# Editing a nanobody against a DUF393 protein

Our target is a DUF393 domain-containing protein from Actinomycetes, or possibly one domain of it. The site spans helices, a strand and several loops, and is rich in arginine and histidine. Nothing here is measured: every structure and every effect is a prediction.

Here is the target: MLHNLVDLVFDGQCGFCTRAAYAIKRLDRKARIRLHPAQRPGVHERFSLTEADTQEAAWAFTHDRSAAGAESINLVLDVTFGTRLFTQFYRLPGIRNLQDLAYTWVAQHRYLLRGTTPWCQSHPGDCHLGTQTAHCSL

And here is our starting binder, a nanobody: EVKLVESGGGLVQPGGSLRLSCAASGSISSLTATGWYRQTPGKQRDLVADIASDGNIYYGDSVKGRFTISRDNTKNTVYLQMNSLKPEDTAVYYCYGEGKDDPLYWGQGTQVTVSS

Here is the predicted structure of the unmutated complex.
């Protein structure tokens, strides 16, 4: 379904994660991607996620699918370009293992990677920081 | 840039109904989503409902089945019909809009009080 939206949930306190979200959004010529910082009130309830889920990986949701980590990036790209090729290539065992490994390394070191102003810092009214979920507590 | 102004709040008895309106200064159809949050004093904002540009609607679990969100692009207005109101629905209700590249646009809020 090429006219559906995809919801991307990301770590809004992470500057690298914010830069990655903006980079993906720049590919979104048809406005199919909705960005949700995990720290926005109601996001965890809306997508049935825990704080641990959003600390560990980014998540993507469509009407009928959900994906985490490297798979979520492939799902977002499929929706953005109106294809199934990215998720089909992800299913290949060599490609999946490589992408998952790279994603896990990036996710574990995301606060060391060069980023931009974190989403929650640029948009302080958009986030609630009632727990120590996303900053240096990794 | 879109400005949002809420109206329709007030005092109502439990079991009653209210209809909130959110008028936009720009074209509301240019937003990827529009919707409502509410905030009780001393608590975090709670997502009530939103309606995406593709017509997809989300309701928070506590309001599902009682509230209905709708959008009228010709009047640049988003409505929240609130039925079967309960005292726990008492809050300031904020309209919001989601731009393509920008964070949420917020209205100033309208008070809804449900009290016997």
């Amino acid at each position: 379904m090429l006219h559906n939206l995809v919801d991307l949930v990301f770590d809004g306190q992470c500057g690298f994660c914010t830069r990655a979200a903006y980079a993906i959004k720049r590919l979104d010529r048809k406005a199919r991607i909705r960005l949700h910082p995990a720290q926005r009130p109601g996001v965890h309830e809306r997508f049935s996620l825990t704080e641990a889920d959003t600390q560990e990986a980014a998540w993507a949701f469509t009407h009928d699918r959900s994906a985490a980590g490297a798979e979520s990036i492939n799902l977002v790209l499929d929706v953005t370009f109106g294809t199934r090729l990215f998720t089909q290539f992800y299913r290949l065992p060599g490609i999946r293992n490589l992408q998952d490994l790279a994603y896990t390394w990036v996710a574990q070191h995301r606060y060391l990677l060069r980023g931009t102003t974190p989403w929650c810092q640029s948009h302080p009214g958009d986030c609630h920081l009632g727990t120590q979920t996303a900053h240096c507590s990794l | 840039e879109v400005k949002l102004v809420e109206s329709g709040g007030g005092l109502v008895q439990p079991g009653g109904s209210l209809r909130l309106s959110c008028a936009a200064s720009g074209s509301i159809s240019s937003l990827t989503a529009t919707g409502w949050y509410r905030q009780t004093p001393g608590k975090q904002r709670d997502l009530v409902a939103d309606i995406a540009s593709d017509g997809n609607i989300y309701y928070g679990d506590s309001v599902k089945g009682r509230f209905t969100i709708s959008r009228d692009n010709t009047k640049n207005t988003v409505y929240l019909q609130m039925n079967s109101l309960k005292p726990e629905d008492t809050a300031v209700y904020y309209c919001y809009g989601e731009g393509k590249d920008d964070p949420l646009y917020w209205g100033q809020g309208t008070q809804v009080t449900v009290s016997s």

Numbering runs sequentially along each chain, without an antibody scheme. At the start, binder D50 in CDR2 forms salt bridges with target R34 and R46, and binder E98 in CDR3 also pairs with R34. Other CDR3 residues reach target K25, A31, R40 and H123, while the framework meets target R40, P41 and H128. Each trial edits the best binder so far, which we call the parent, and is compared with it.

Trial 1. We begin in CDR3 with K100→L. The lysine rests against target A31 and makes a backbone hydrogen bond with target K25. With this edit, predicted binding weakens. The variant has no reliable placement on the target, so contacts cannot tell us why. We keep the parent.

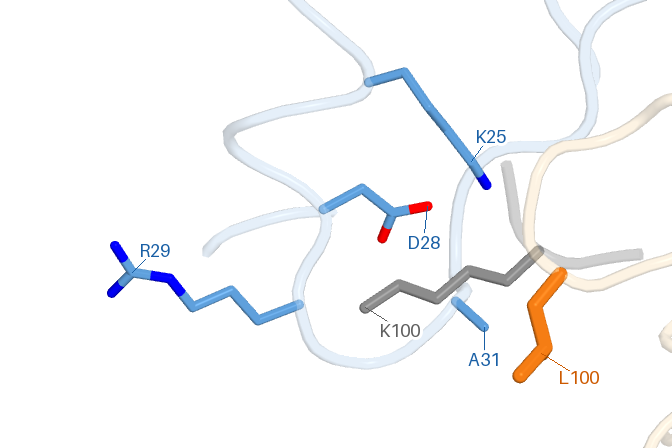
K100→L near target K25, D28, R29 and A31, with the old side chain gray, the new one orange and target residues blue. Throughout, dashed lines are the polar contacts of just the one model drawn; the description keeps to bonds found in a majority of the models.

Trial 2. Now take A33→S in CDR1 and Y58→S in CDR2. The alanine grazes target R34, and the tyrosine lies against target R46. The pair is expected to lower affinity sharply. No dependable pose emerges. Losing a broad ring beside an arginine may matter, but we cannot separate the edits.

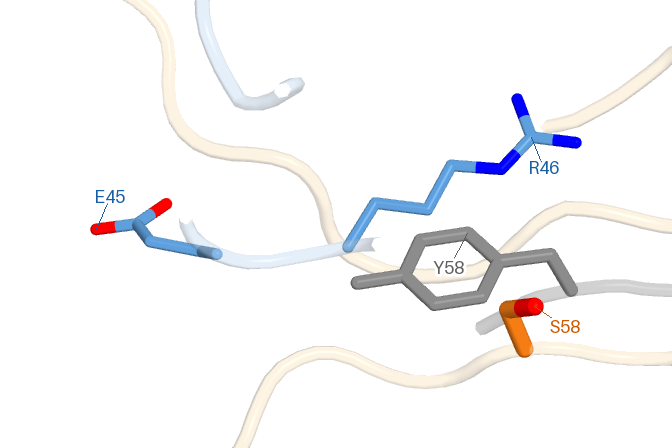
Y58→S beside target E45 and R46.

Trial 3. P103→H replaces a CDR3 proline that sits against target H123. When evaluated, it helps predicted binding. The histidine makes no steady contact itself, but binder D102 gains a salt bridge to target K25 and a hydrogen bond to the target's L35 backbone. Binder E98 settles against target R34, while binder Y37 leaves target R40. Removing proline's constraint probably lets the loop reseat. This becomes the parent.

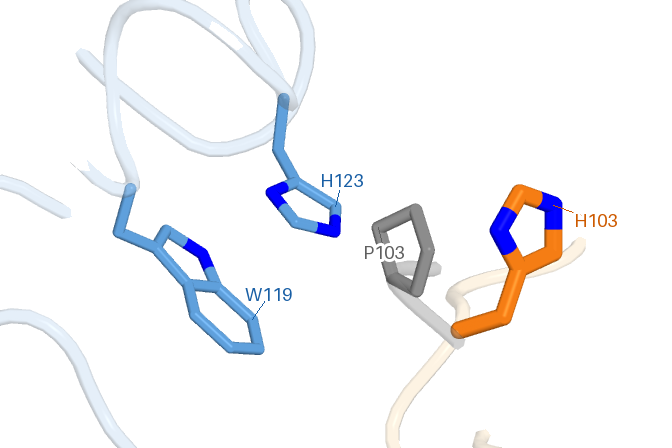
P103→H beside target W119 and H123.

Trial 4. Consider K100→E with D102→E. The lysine touches target K25 and A31, and the aspartate holds target K25 and L35. This variant probably binds far less strongly. Its placement is uncertain; the reversed charge, the longer acid or both could be responsible.

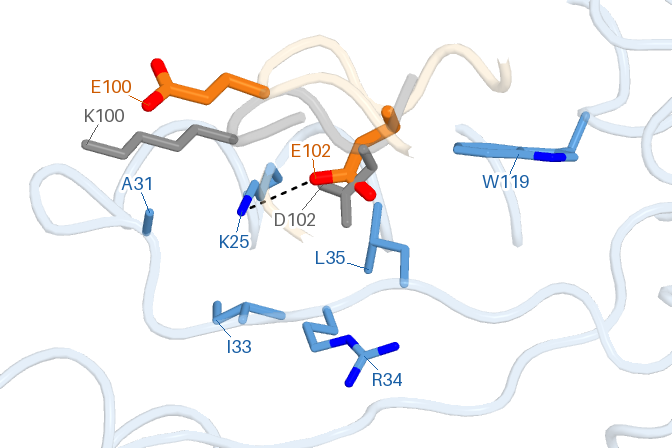
D102→E and K100→E among target K25, A31, L35 and W119.

Trial 5. In CDR2, D54→I and Y58→Q replace residues lying against target L5 and R46, respectively. With these edits, modelled binding weakens. The isoleucine meets target N4 and L5, and the glutamine hydrogen-bonds to target R46. But the pose shifts, and binder Y37 loses its hold on target P41. The new contacts apparently do not repay the losses.

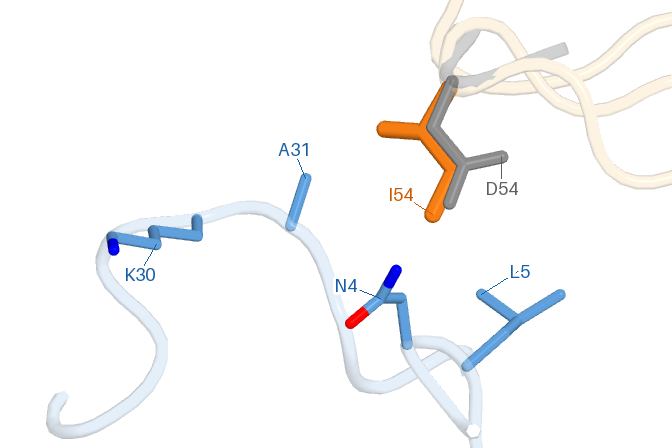
D54→I near target N4 and L5, with the old binder laid onto the new pose.

Trial 6. We return to K100→L, now with H103 in the parent; the lysine still touches target K25 and A31. The edit is expected to lower affinity greatly. Leucine only brushes those residues, and binder D50 loses its salt bridge to target R34. The cost seems to spread beyond the edited loop.

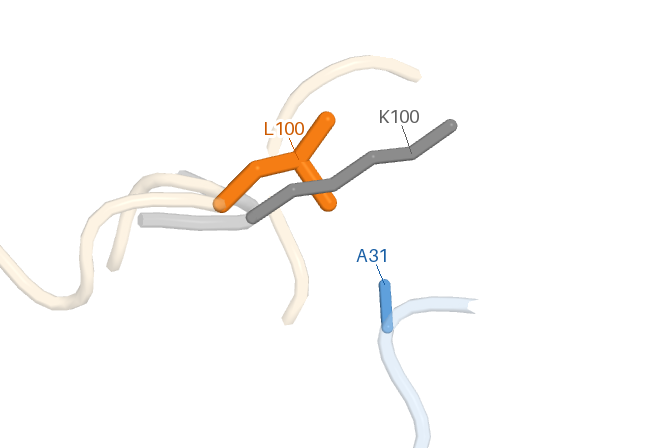
K100→L beside target A31.

Trial 7. Here we pair T32→H in CDR1 with Y58→R. The threonine skims target L5, A31 and R34, and the tyrosine covers target R46. On evaluation, the pair badly hurts predicted binding. We get no trustworthy pose. An arginine facing target R46 could be repelled, though the histidine may contribute too.

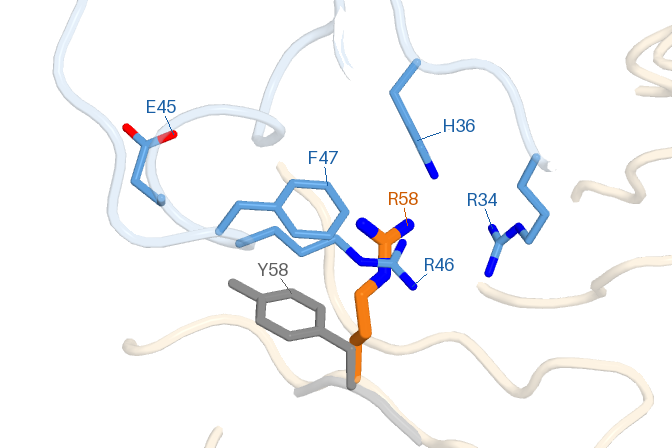
Y58→R near target R34, E45 and R46, with the variant laid onto the parent's pose.

Trial 8. Y96→I changes a tyrosine at the base of CDR3 that hardly reaches target R34. The variant probably binds much less strongly. It cannot be placed with confidence, and so faint a contact does not explain the loss. Perhaps the ring supports the binder's own interface residues.

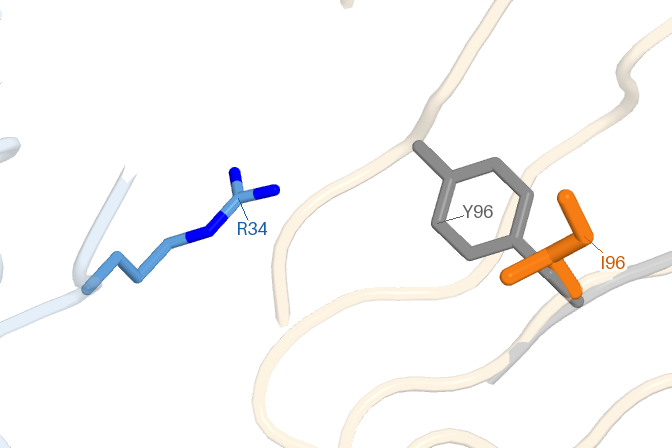
Y96→I beside target R34.

Trial 9. Next come T32→Q and E98→W. The threonine makes only glancing contacts, while the glutamate forms its salt bridge with target R34. With both edits, computed binding weakens. Tryptophan lies against target R34 and H36, but the pose shifts, and neither it nor binder D50 forms a salt bridge with R34. Bulk seems a poor substitute for charge, although the edits are not separated.

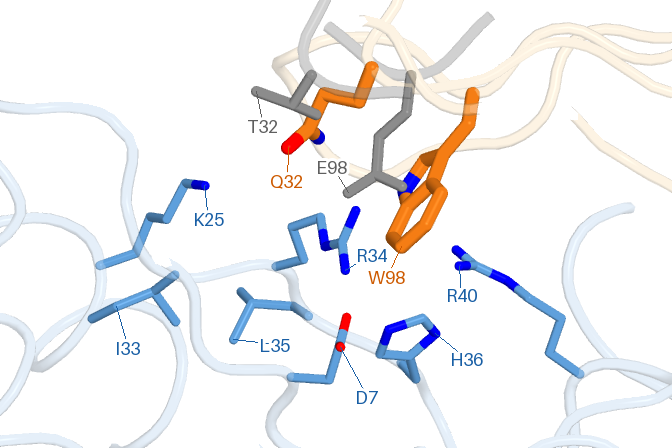
E98→W and T32→Q among target K25, I33, R34 and H36.

Trial 10. Y96→D comes with D102→I. The tyrosine grazes target R34; the aspartate bonds to target K25 and the L35 backbone. Together they are expected to lower affinity steeply. No reliable pose appears. Isoleucine's side chain can make neither polar bond, but position 96 is sensitive too, so either edit could be responsible.

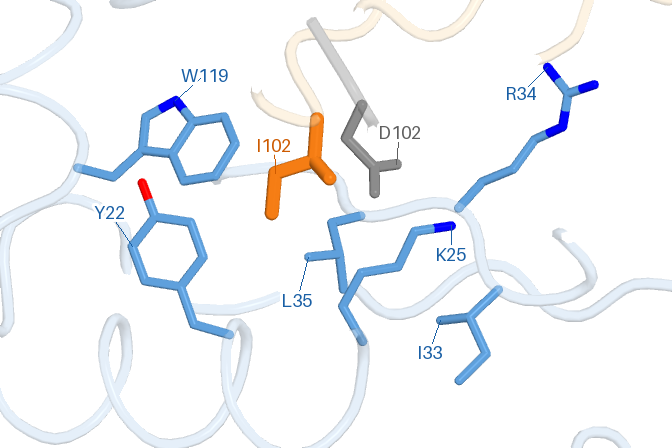
D102→I among target Y22, K25, L35 and W119.

Trial 11. Now we combine K100→L with D102→S. The lysine contacts target K25 and A31, and the aspartate target K25 and L35. When evaluated, the combination helps predicted binding. Leucine keeps the backbone hydrogen bond with target K25; serine gives up the salt bridge but still bonds to the target's L35 backbone. Remember that leucine alone does badly on this same parent, so its effect depends on position 102. Perhaps removing both opposite charges lets the loop settle, though serine alone is untested. We carry both edits forward.

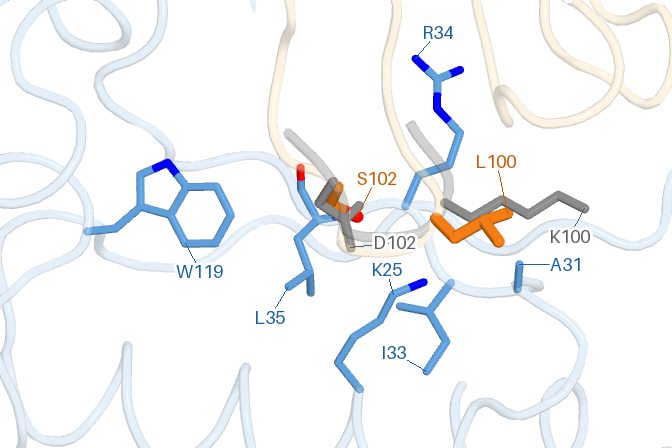
D102→S and K100→L among target K25, A31, L35 and W119.

Trial 12. D54→N and D101→S remove two acids, the first lying against target H3 and L5, the second skimming target K25 and W119. The variant probably binds about as strongly. Asparagine stays against target L5, and serine remains peripheral, suggesting that neither charge is essential. The parent stays.

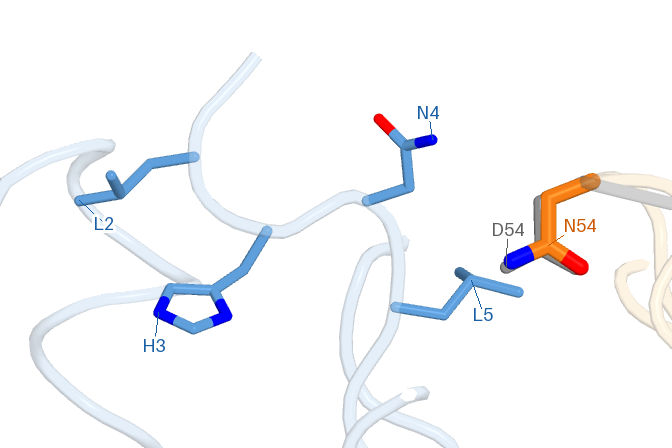
D54→N beside target L2, H3, N4 and L5.

Trial 13. E98→Q swaps the acid paired with target R34 for an amide of similar size. With this edit, predicted binding weakens. Glutamine hydrogen-bonds to the target's L35 backbone instead, and binder D50 also loses its salt bridge to target R34. This is our cleanest evidence that the charge at 98 matters.

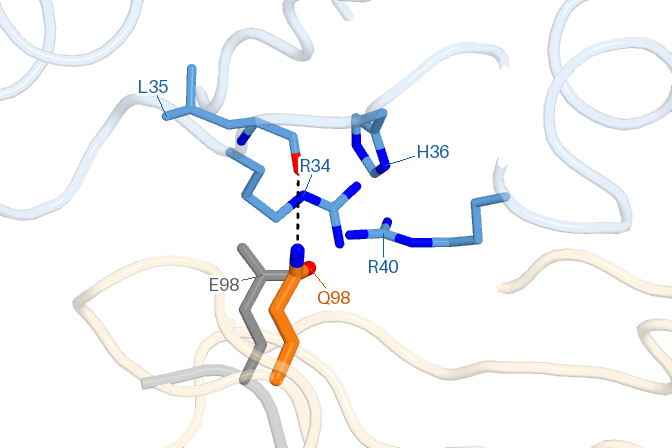
E98→Q among target R34, L35, H36 and R40.

Trial 14. We try E98→Q together with Y58→H, changing partners of target R34 and R46, respectively. The pair is expected to lower affinity greatly. The glutamine behaves as before, and histidine still rests on target R46. Since the drop exceeds that for E98→Q alone, the smaller ring probably serves less well than tyrosine.

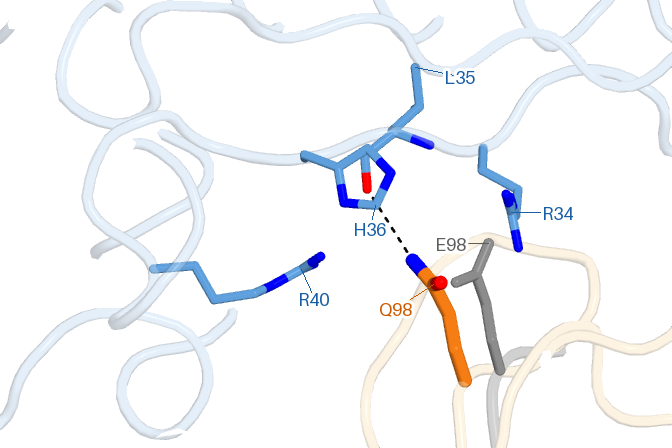
E98→Q in the paired variant, with target R34, L35, H36 and R40.

Trial 15. Take T32→W and L100→Q. The threonine brushes target A31 and R34, and the leucine has its backbone bond with target K25. On evaluation, these edits severely hurt modelled binding. Tryptophan spreads over target A31, I33 and R34, while glutamine loses the bond. Either crowding at 32 or a loosened CDR3 could explain this.

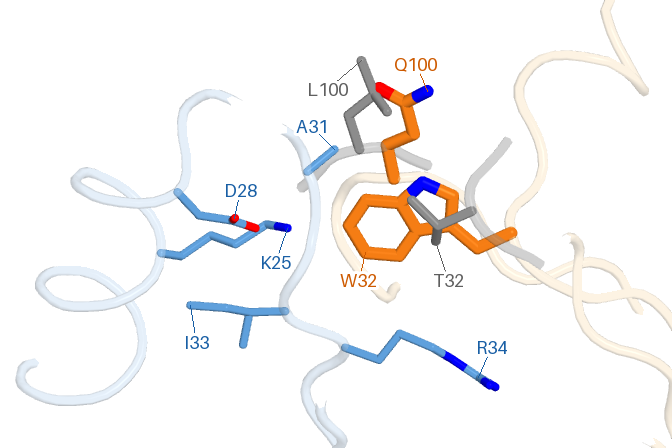
T32→W and L100→Q among target K25, A31, I33 and R34.

Trial 16. L104→F changes a CDR3 leucine nestled against target R40 and D126. The variant probably binds far less strongly. Phenylalanine keeps the first contact and loses the second. That seems little for so large an effect; the rigid ring may fit poorly here.

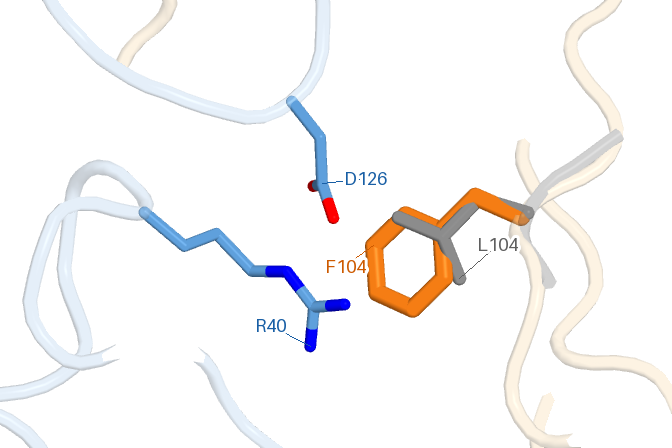
L104→F beside target R40 and D126.

Trial 17. S102→V replaces the serine that touches target L35 and hydrogen-bonds to its backbone. With this edit, computed binding weakens sharply. The pose becomes uncertain. Valine is branched and has no hydroxyl, which suggests that this position needs the hydrogen bond that both serine and aspartate supply.

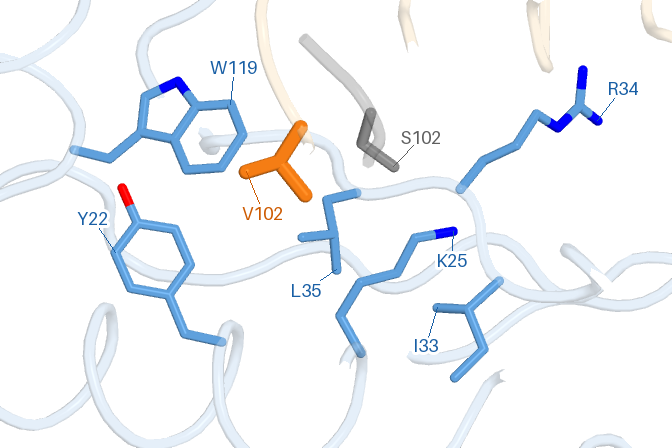
S102→V among target Y22, K25, L35 and W119.

Trial 18. We pair A33→G with H103→V. The alanine grazes target R34, and in this parent the histidine touches and hydrogen-bonds to target H123. The pair is expected to raise affinity. Valine sits against target W119 and H123, glycine still hardly reaches target R34, and binder D54 gains a hydrogen bond to the target's L5 backbone. Nonpolar packing may help, as may a more flexible CDR1; we cannot divide the credit. Both edits are kept.

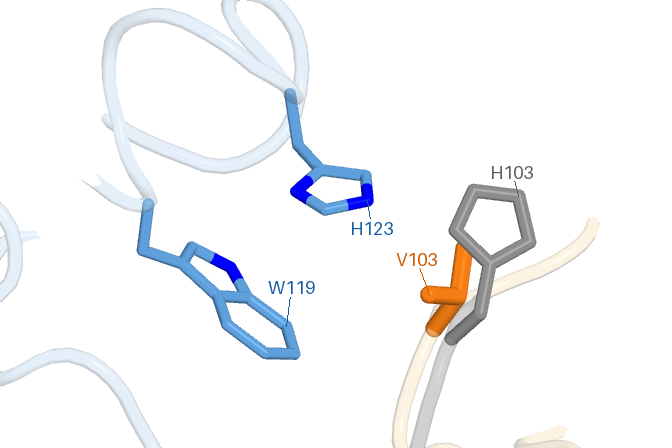
H103→V beside target W119 and H123.

That gives us the best design overall, predicted to bind far better than the start. It carries A33→G, K100→L, D102→S and, by way of histidine, P103→V.

Here is its sequence: EVKLVESGGGLVQPGGSLRLSCAASGSISSLTGTGWYRQTPGKQRDLVADIASDGNIYYGDSVKGRFTISRDNTKNTVYLQMNSLKPEDTAVYYCYGEGLDSVLYWGQGTQVTVSS

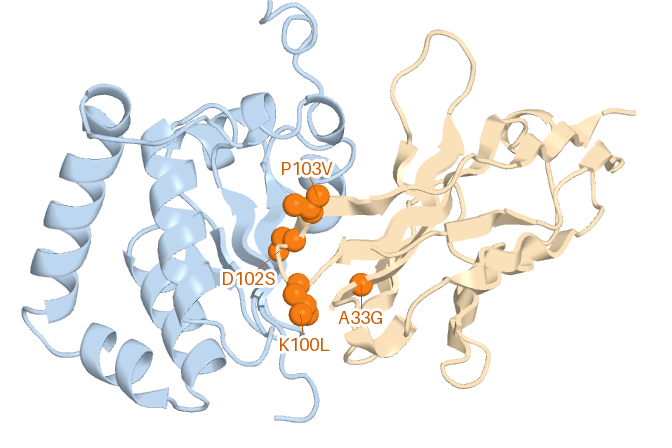
The whole final complex, with the target pale blue, the binder pale orange and side chains that differ from the start as orange spheres.

So what does this target want? The predictions favor acids at binder positions 50 and 98 facing target R34, with D50 and a tyrosine at 58 also engaging target R46. Around them, the binder's framework holds target P41, G125 and H128 through Y37, Q44 and R45, which no trial edits.

In CDR3, the predictions favor tyrosine at 96 and a small polar side chain at 102 that bonds to the target's L35 backbone. Leucine at 100 does well only alongside serine at 102. Valine at 103, tested only with glycine at 33, suits target W119 and H123, and leucine at 104 suits target R40.

They argue against neutralizing 98, replacing either of the tyrosines at 58 and 96, and placing a branched hydrophobe at 102 or phenylalanine at 104. Larger residues at 32 also fare poorly, though always in company with another edit.